# Tuning a minibinder against a hemerythrin-like protein

The starting design is a 63-residue minibinder that lays two helices and its terminal loops against a hemerythrin-like domain-containing protein from Gammaproteobacteria.

Target sequence: MISFNELNAQNDKITELSNVLSYLIDDRAVCDTSVTCELFFDYVDRVRMHLDVEERELYQALLSHKDNKVCNTARMFLSGSGEIKRVFSQYLKRWCKNKELRIKDHAQFVKETREMFELVLRRIEDEVERLYPTVRDVNQGWGATA

Starting design: MTRAERERFSARVLAHLDRADERRAALDEALERAGGDEEERRRLRREYFRALRRAPRPVRDSP

Predicted starting complex, target first:
């Protein structure tokens, strides 16, 4: 199983990119520069890969667990993963072409981009506070007491 | 924005990211030294997040 250190490293890089990108997108003079676009698509790829790693590595044991609270936690996070992927897909259709940002309405672009960043940052917080402790408890308590 | 201004700004953004990578590498080394000490690991990660939030953001040249 992938380590929590690696999962946290993925989340830390995603957080760093979103902080830098939030600053870059606010400035109309730089929001569509090549460096902003490169960082933006790196962010998208990292979020997708992180969610895919979690789907591959974390949920199977939780979904088959006998404790309903464990199963329900897994279902919530898997549903949230699907929602993030749908938001990204819709966002990319609206604002991107040929790996470039196409910003016709800067205010709307900033609003939607920040909403997407907030969704991901909330997901990262929920992973640290709820998902990872649940996985850790299952791994440590599996076959032990209770 | 001129080509020269764009190039200087891009270099600042990349340098900012290089410094963040250095901070992450330092955290990884400290986590290796901490091993299974969960309290020390939590402390190290809290310090890392504080530093990440306090890092100066890249800015364009002032007018």
């Amino acid at each position: 199983m992938i380590s929590f250190n690696e999962l946290n490293a993925q989340n830390d890089k995603i957080t760093e990119l979103s902080n830098v990108l939030s600053y870059l997108i606010d400035d109309r003079a730089v929001c569509d520069t090549s460096v902003t676009c490169e960082l933006f698509f790196d962010y998208v790829d990292r979020v997708r890969m992180h969610l895919d790693v979690e789907e591959r590595e974390l949920y199977q044991a939780l979904l088959s667990h006998k404790d309903n609270k464990v199963c329900n936690t897994a279902r919530m996070f898997l549903s949230g993963s699907g929602e993030i992927k749908r938001v990204f897909s819709q966002y990319l259709k609206r604002w991107c072409k040929n790996k470039e940002l196409r910003i016709k309405d800067h205010a709307q672009f900033v609003k939607e981009t920040r909403e997407m960043f907030e969704l991901v940052l909330r997901r990262i917080e929920d992973e640290v506070e709820r998902l990872y402790p649940t996985v850790r408890d299952v791994n440590q308590g599996w076959g032990a007491t209770a | 924005m001129t080509r020269a201004e764009r190039e200087r700004f891009s270099a600042r953004v990349l340098a900012h990211l290089d410094r963040a990578d250095e901070r992450r590498a330092a955290l990884d080394e400290a986590l290796e030294r901490a091993g299974g000490d969960e309290e020390e690991r939590r402390r190290l990660r809290r310090e890392y997040f504080r530093a990440l939030r306090r890092a100066p953001r890249p800015v364009r040249d002032s007018p």

Target residues are always identified as such; all others belong to the binder. Along helix 1, F9, S10 and L17 meet a nonpolar surface formed by target L24, V30, V35 and L39. R24 on that helix joins R45 and Y48 of helix 2 around target D12, while the C-terminal loop reaches target Y23 and D27.

All structures and binding effects here are computed, not measured. Each variant is compared with the reference, the best design so far.

## 1. F9Y

F9 on helix 1 rests against target L24 and V30. What happens when its ring gains a hydroxyl?

Predicted binding is reduced, and the variant has no reliable placement on the target. A polar group may be hard to accommodate between these nonpolar side chains.

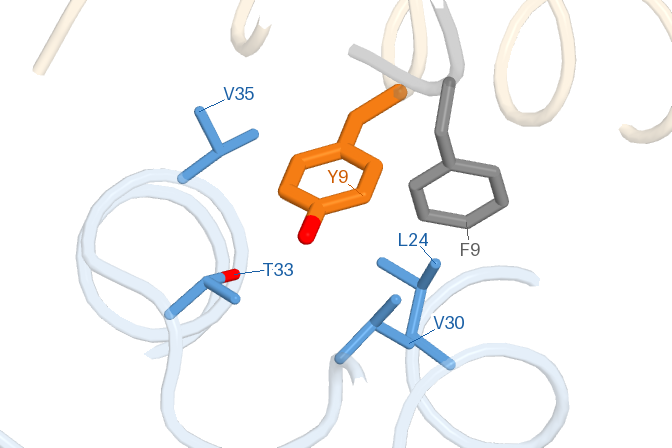
F9Y, with the old side chain in gray, the new one in orange, and target L24, V30, T33 and V35 in blue. These views use one predicted model apiece and draw its polar contacts as dashes; some don't hold up in repeat predictions, and the text doesn't count them.

## 2. L17Y

Midway along helix 1, L17 touches target E16 and L39. How does tyrosine fare here?

Computed binding goes down. The binding mode is uncertain, but the rigid ring is plausibly too bulky for the space that leucine fills.

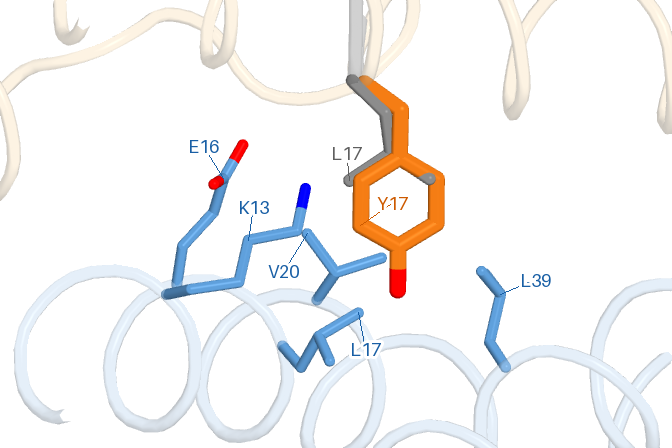
L17Y overlaid on the reference pose, near target K13, E16, L17, V20 and L39.

## 3. R45K

R45 on helix 2 lies against target N8 and forms a salt bridge with target D12. What follows from a change to lysine?

The mutation is predicted to weaken binding, and no dependable complex emerges. Lysine keeps the charge, so arginine's reach or its broader hydrogen-bonding group may matter too.

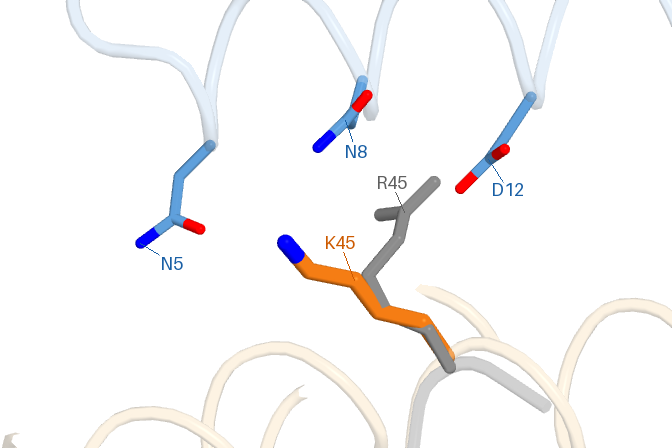
R45K overlaid on the reference pose, with target N5, N8 and D12.

## 4. R60N

In the C-terminal loop, R60 makes a salt bridge with target D27. What does a short, neutral asparagine do?

Predicted affinity decreases. The binder's position is unresolved, though losing the charge pair is a reasonable explanation.

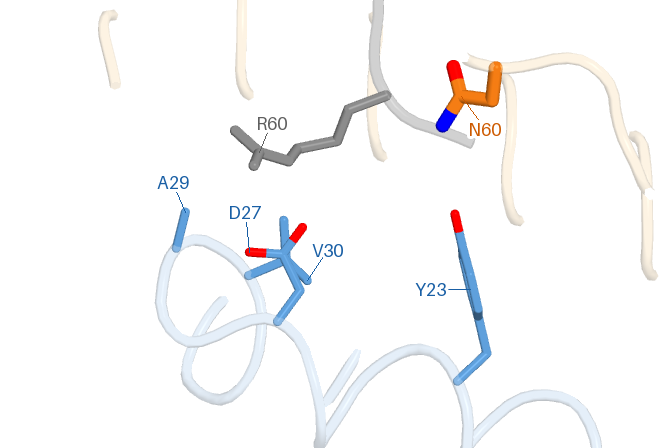
R60N overlaid on the reference pose, with target Y23, D27, A29 and V30.

## 5. R57A

R57, in the same loop, leans on target Y23. What if it is trimmed to alanine?

Computed binding goes down, with no trustworthy pose to inspect. A methyl group probably cannot cover the aromatic ring as arginine does.

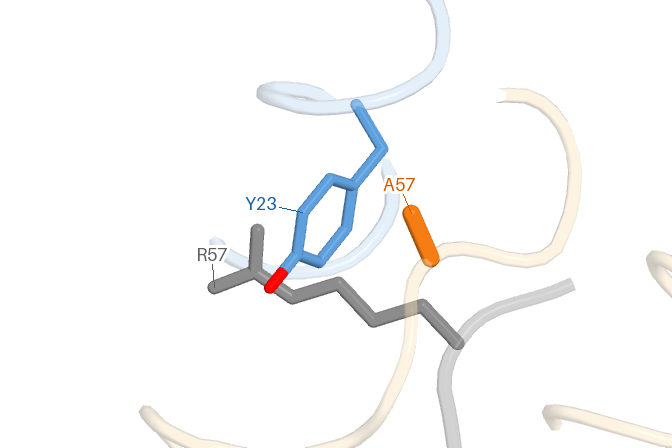
R57A beside target Y23.

## 6. F9W

Tryptophan offers a larger ring where F9 meets target L24 and V30. How does the interface respond?

Predicted binding is reduced, and the contacts cannot be assigned with confidence. Together with F9Y, this suggests little room for anything bigger than phenylalanine.

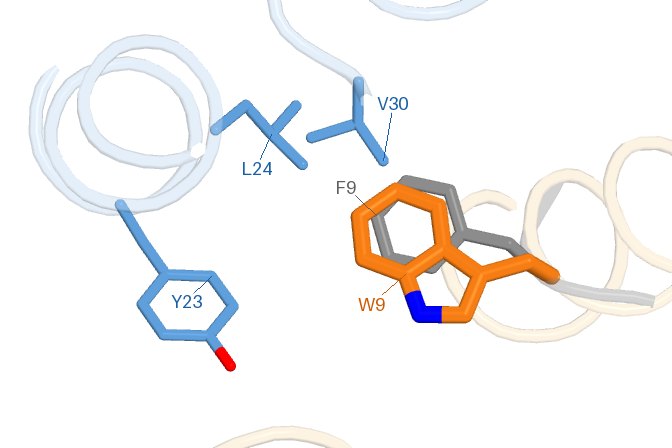
F9W overlaid on the reference pose, with target Y23, L24 and V30.

## 7. R6G

Early in helix 1, R6 touches target T33. What is the effect of removing its side chain?

Predicted affinity decreases, so the starting design remains the reference. No clear docking arrangement appears. Glycine may both forfeit the contact and loosen the helix.

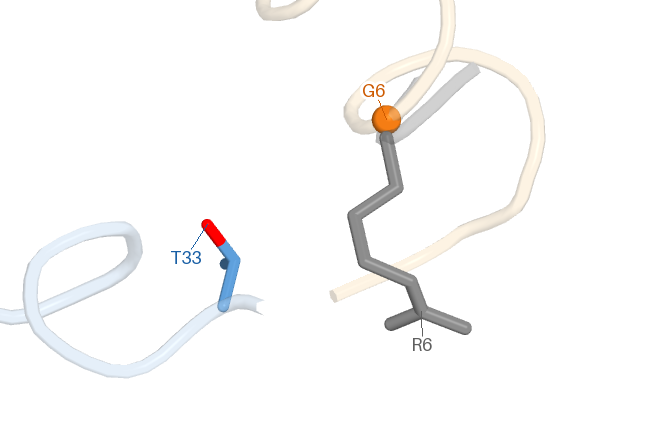
R6G beside target T33.

## 8. R41A

R41 on helix 2 forms a hydrogen bond with target N5. What happens with alanine in its place?

Predicted binding is improved, and R41A is carried forward. A41 has no persistent contact with the target, and L52 loses its contact with target E16. These losses do not explain the gain, but the original hydrogen bond appears dispensable.

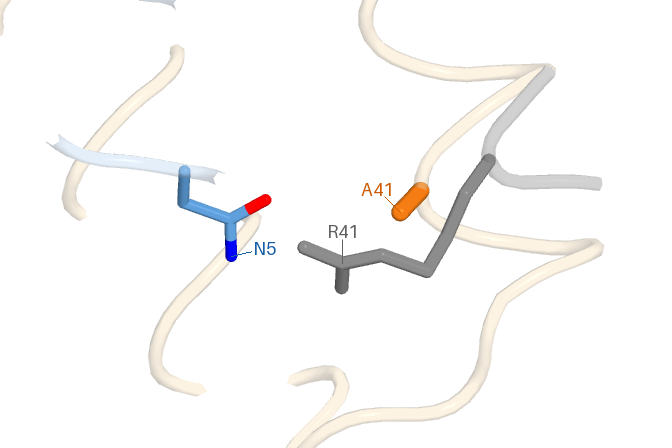
R41A beside target N5.

## 9. D21Y

In the new reference, D21 on helix 1 forms a salt bridge with target K13 and also sits near the like charge of target E16. What does an uncharged tyrosine do?

Computed binding goes down sharply, and the variant cannot be placed reliably. Losing the bridge or adding bulk probably outweighs any relief from repulsion.

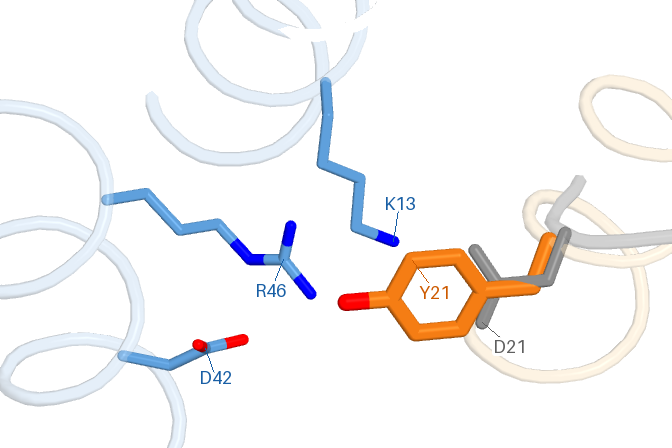
D21Y overlaid on the reference pose, with target K13, D42 and R46.

## 10. F9D

F9 still lies against target L24 and V30. How does a small, acidic side chain compare?

It is predicted to weaken binding greatly. No convincing complex results, likely because aspartate removes the ring's packing and brings a charge to a nonpolar patch.

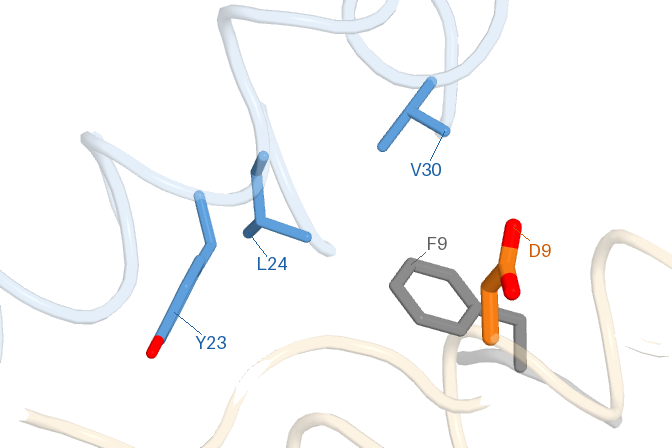
F9D with target Y23, L24 and V30.

## 11. R24S

R24 on helix 1 touches target A9 and forms a salt bridge with target D12. What if it becomes serine?

Predicted affinity decreases steeply, and the pose is left in doubt. Serine is uncharged and presumably too short to replace either interaction.

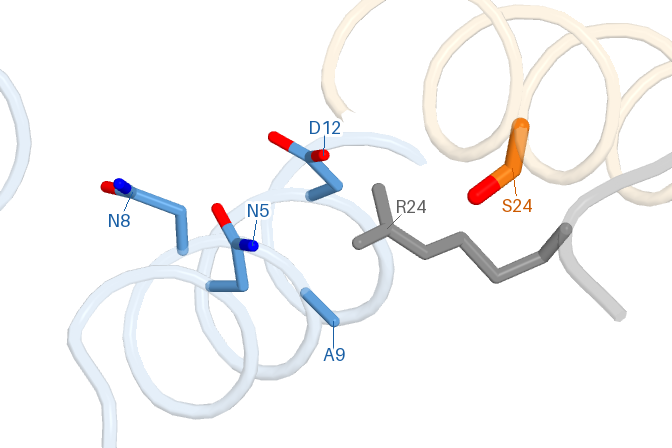
R24S with target N5, N8, A9 and D12.

## 12. F49N

In the reference, the ring of F49 on helix 2 sits against target D12. What does asparagine change?

Computed binding goes up by a large margin, and F49N joins R41A in the reference. N49 makes no lasting target contact, and R45 no longer touches target N8. Withdrawing a nonpolar ring may leave target D12 better exposed to water and its arginine partners, although the contacts do not establish this.

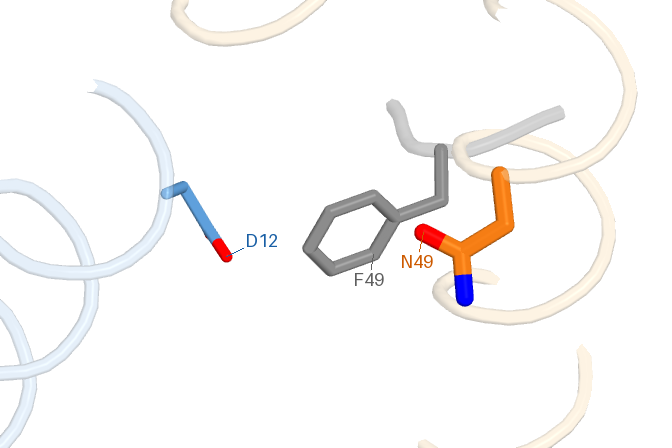
F49N beside target D12.

## 13. R45H

R45 retains its salt bridge with target D12. How does histidine perform at this position?

Predicted binding is greatly reduced. H45 only grazes target N5, while packing is lost between V13 and target V35 and between R24 and target D12. Shorter and mostly neutral, histidine seems unable to replace the bridge.

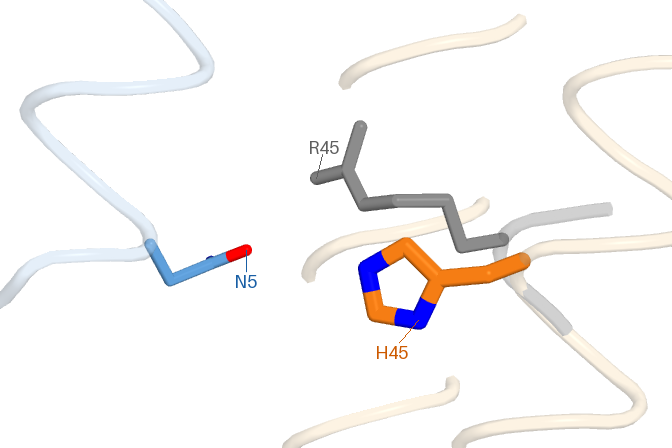
R45H near target N5, with the old binder overlaid on the new pose.

## 14. Y48H

Y48 on helix 2 also lies against target D12. What comes of giving it a smaller, more polar ring?

Predicted affinity decreases markedly. H48 forms a hydrogen bond with target D12, and R24 gains one with target N5. These bonds apparently do not make up for tyrosine's broader packing surface.

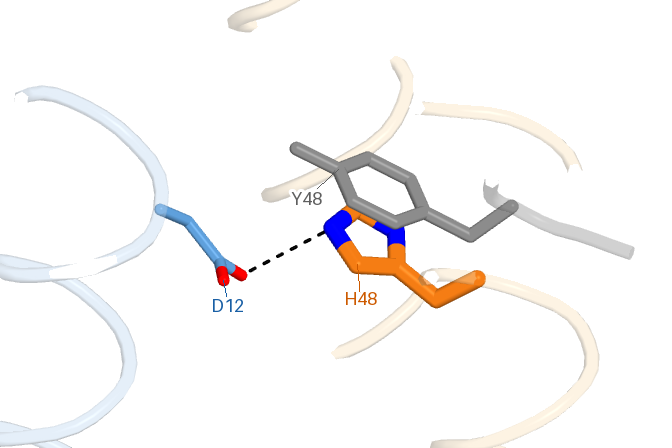
Y48H beside target D12.

## 15. R45D

Aspartate reverses the charge that R45 presents to target D12. What is the result?

Computed binding goes down a long way. D45 has no stable target contact, and V13 shifts from target V35 to target V20. R6 picks up target V30, and Y48 forms a hydrogen bond with target D12. The likely cost is trading attraction for repulsion; lysine and histidine also point to a specific preference for arginine.

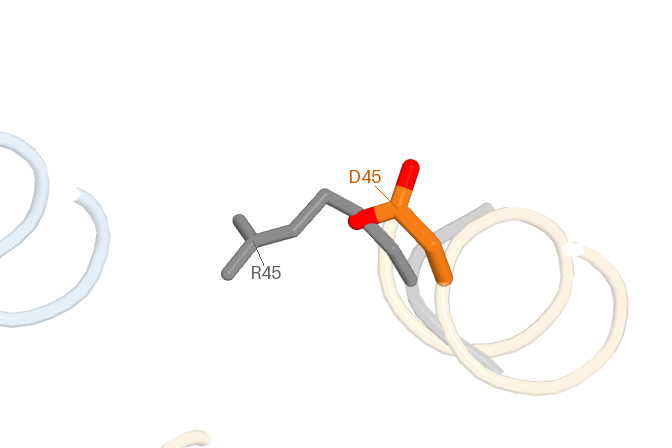
R45D, with the old binder overlaid on the new pose and no target residue close enough to draw.

## 16. R24H

R24 now rests against target A9 and D12, with a salt bridge to the latter. What happens with histidine here?

The mutation is predicted to weaken binding substantially. H24 touches both residues, but a hydrogen bond replaces the salt bridge. Elsewhere, L52 regains target E16 and R6 loses target T33. As with serine, the missing positive charge is the probable cause.

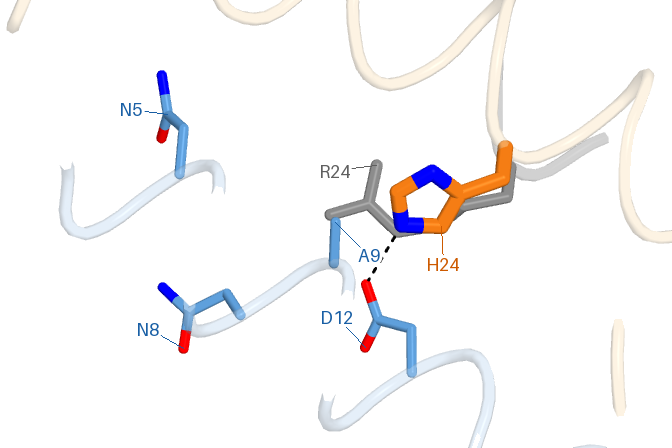
R24H with target N5, N8, A9 and D12.

## 17. S10V

S10 on helix 1 contacts target V35. How does a branched, nonpolar valine compare?

Predicted affinity increases, and S10V enters the reference. V10 keeps the contact, probably as a better hydrophobic match.

Nearby adjustments may contribute. R6 gains target A29 and V30, F9 trades target L24 for target Y23, V13 leaves target V35, and D21 is no longer close to the like charge of target E16.

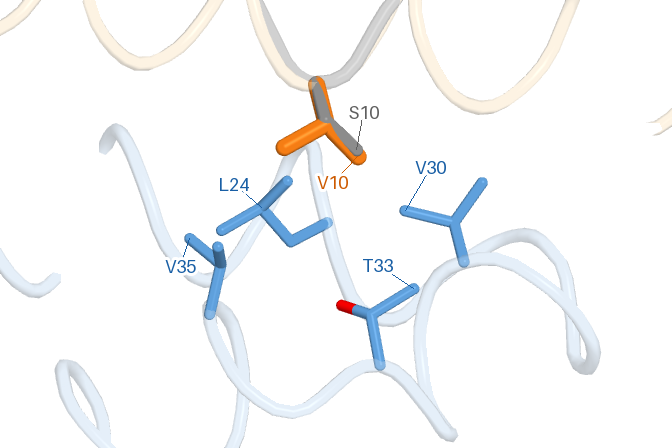
S10V near target L24, V30, T33 and V35, with the old binder overlaid on the new pose.

## 18. R6N

R6 now spans target A29, V30 and T33. What does shortening it to asparagine do?

Predicted binding is essentially unchanged, and the reference keeps arginine. N6 touches only target V30, so the extra reach and charge seem to add little. Glycine's earlier cost, in a different background, may reflect having no side chain at all.

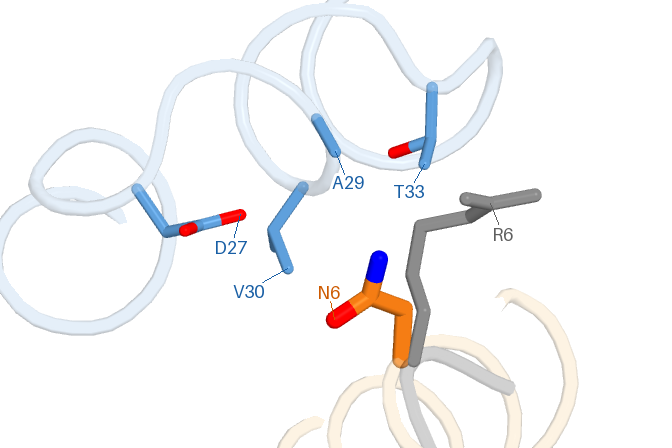
R6N with target D27, A29, V30 and T33.

## 19. F9S

F9 now sits against target Y23 and V30. What if a small, polar serine takes over?

Computed binding goes down heavily. S9 has no sustained target contact. New contacts form between M1 and target D27, R45 and target N8, and L52 and target T15, but they apparently cannot offset the missing ring.

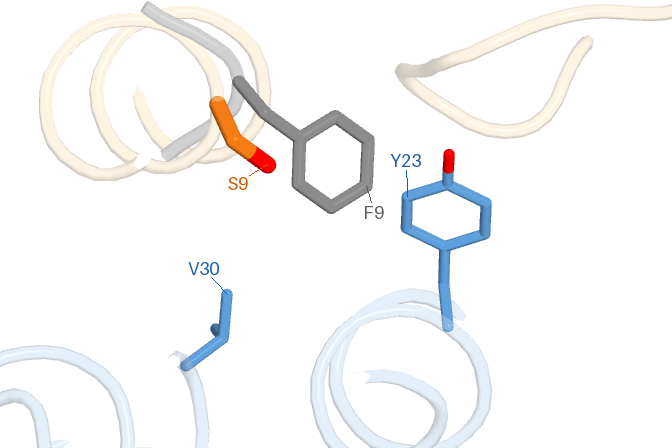
F9S with target Y23 and V30.

## What this target wants from a binder

The best design combines S10V, R41A and F49N. Its predicted binding is greatly improved over the start, and its interface is modelled with confidence.

Final design: MTRAERERFVARVLAHLDRADERRAALDEALERAGGDEEEARRLRREYNRALRRAPRPVRDSP

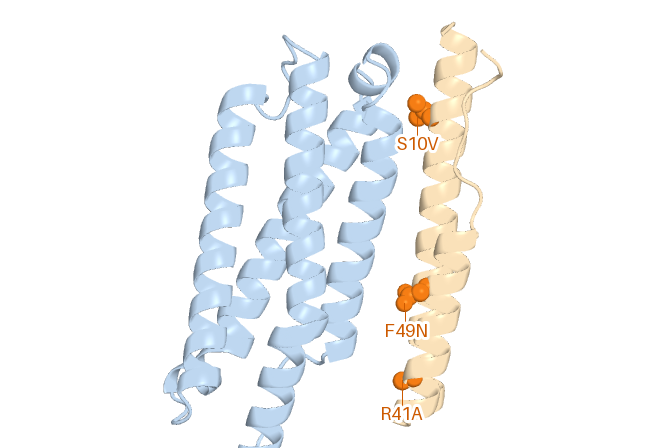
The final complex, with the target in pale blue, the binder in pale orange, and the side chains changed by S10V, R41A and F49N as orange spheres.

The predictions favor a nonpolar face on helix 1, with F9 against target Y23 and V30, V10 against target V35, and L17 against target V20 and L39. Fit appears to matter: position 9 prefers phenylalanine to larger rings or small polar residues, and position 17 prefers leucine to tyrosine. V13 and L14 complete this face but are untested.

Around target D12, the predictions favor arginine at both 24 and 45, with tyrosine at 48. Histidine is a poor substitute at each, even where it makes a hydrogen bond. They also favor keeping the acidic D21 opposite target K13. At positions 41 and 49, smaller residues that stay clear of the target are preferred to the original arginine and phenylalanine.

At the edges, position 6 accepts arginine or asparagine, while glycine is disfavored. The predictions also support keeping R57 against target Y23 and retaining R60, although both are tested only in the starting design and the R60 salt bridge is absent from the final model.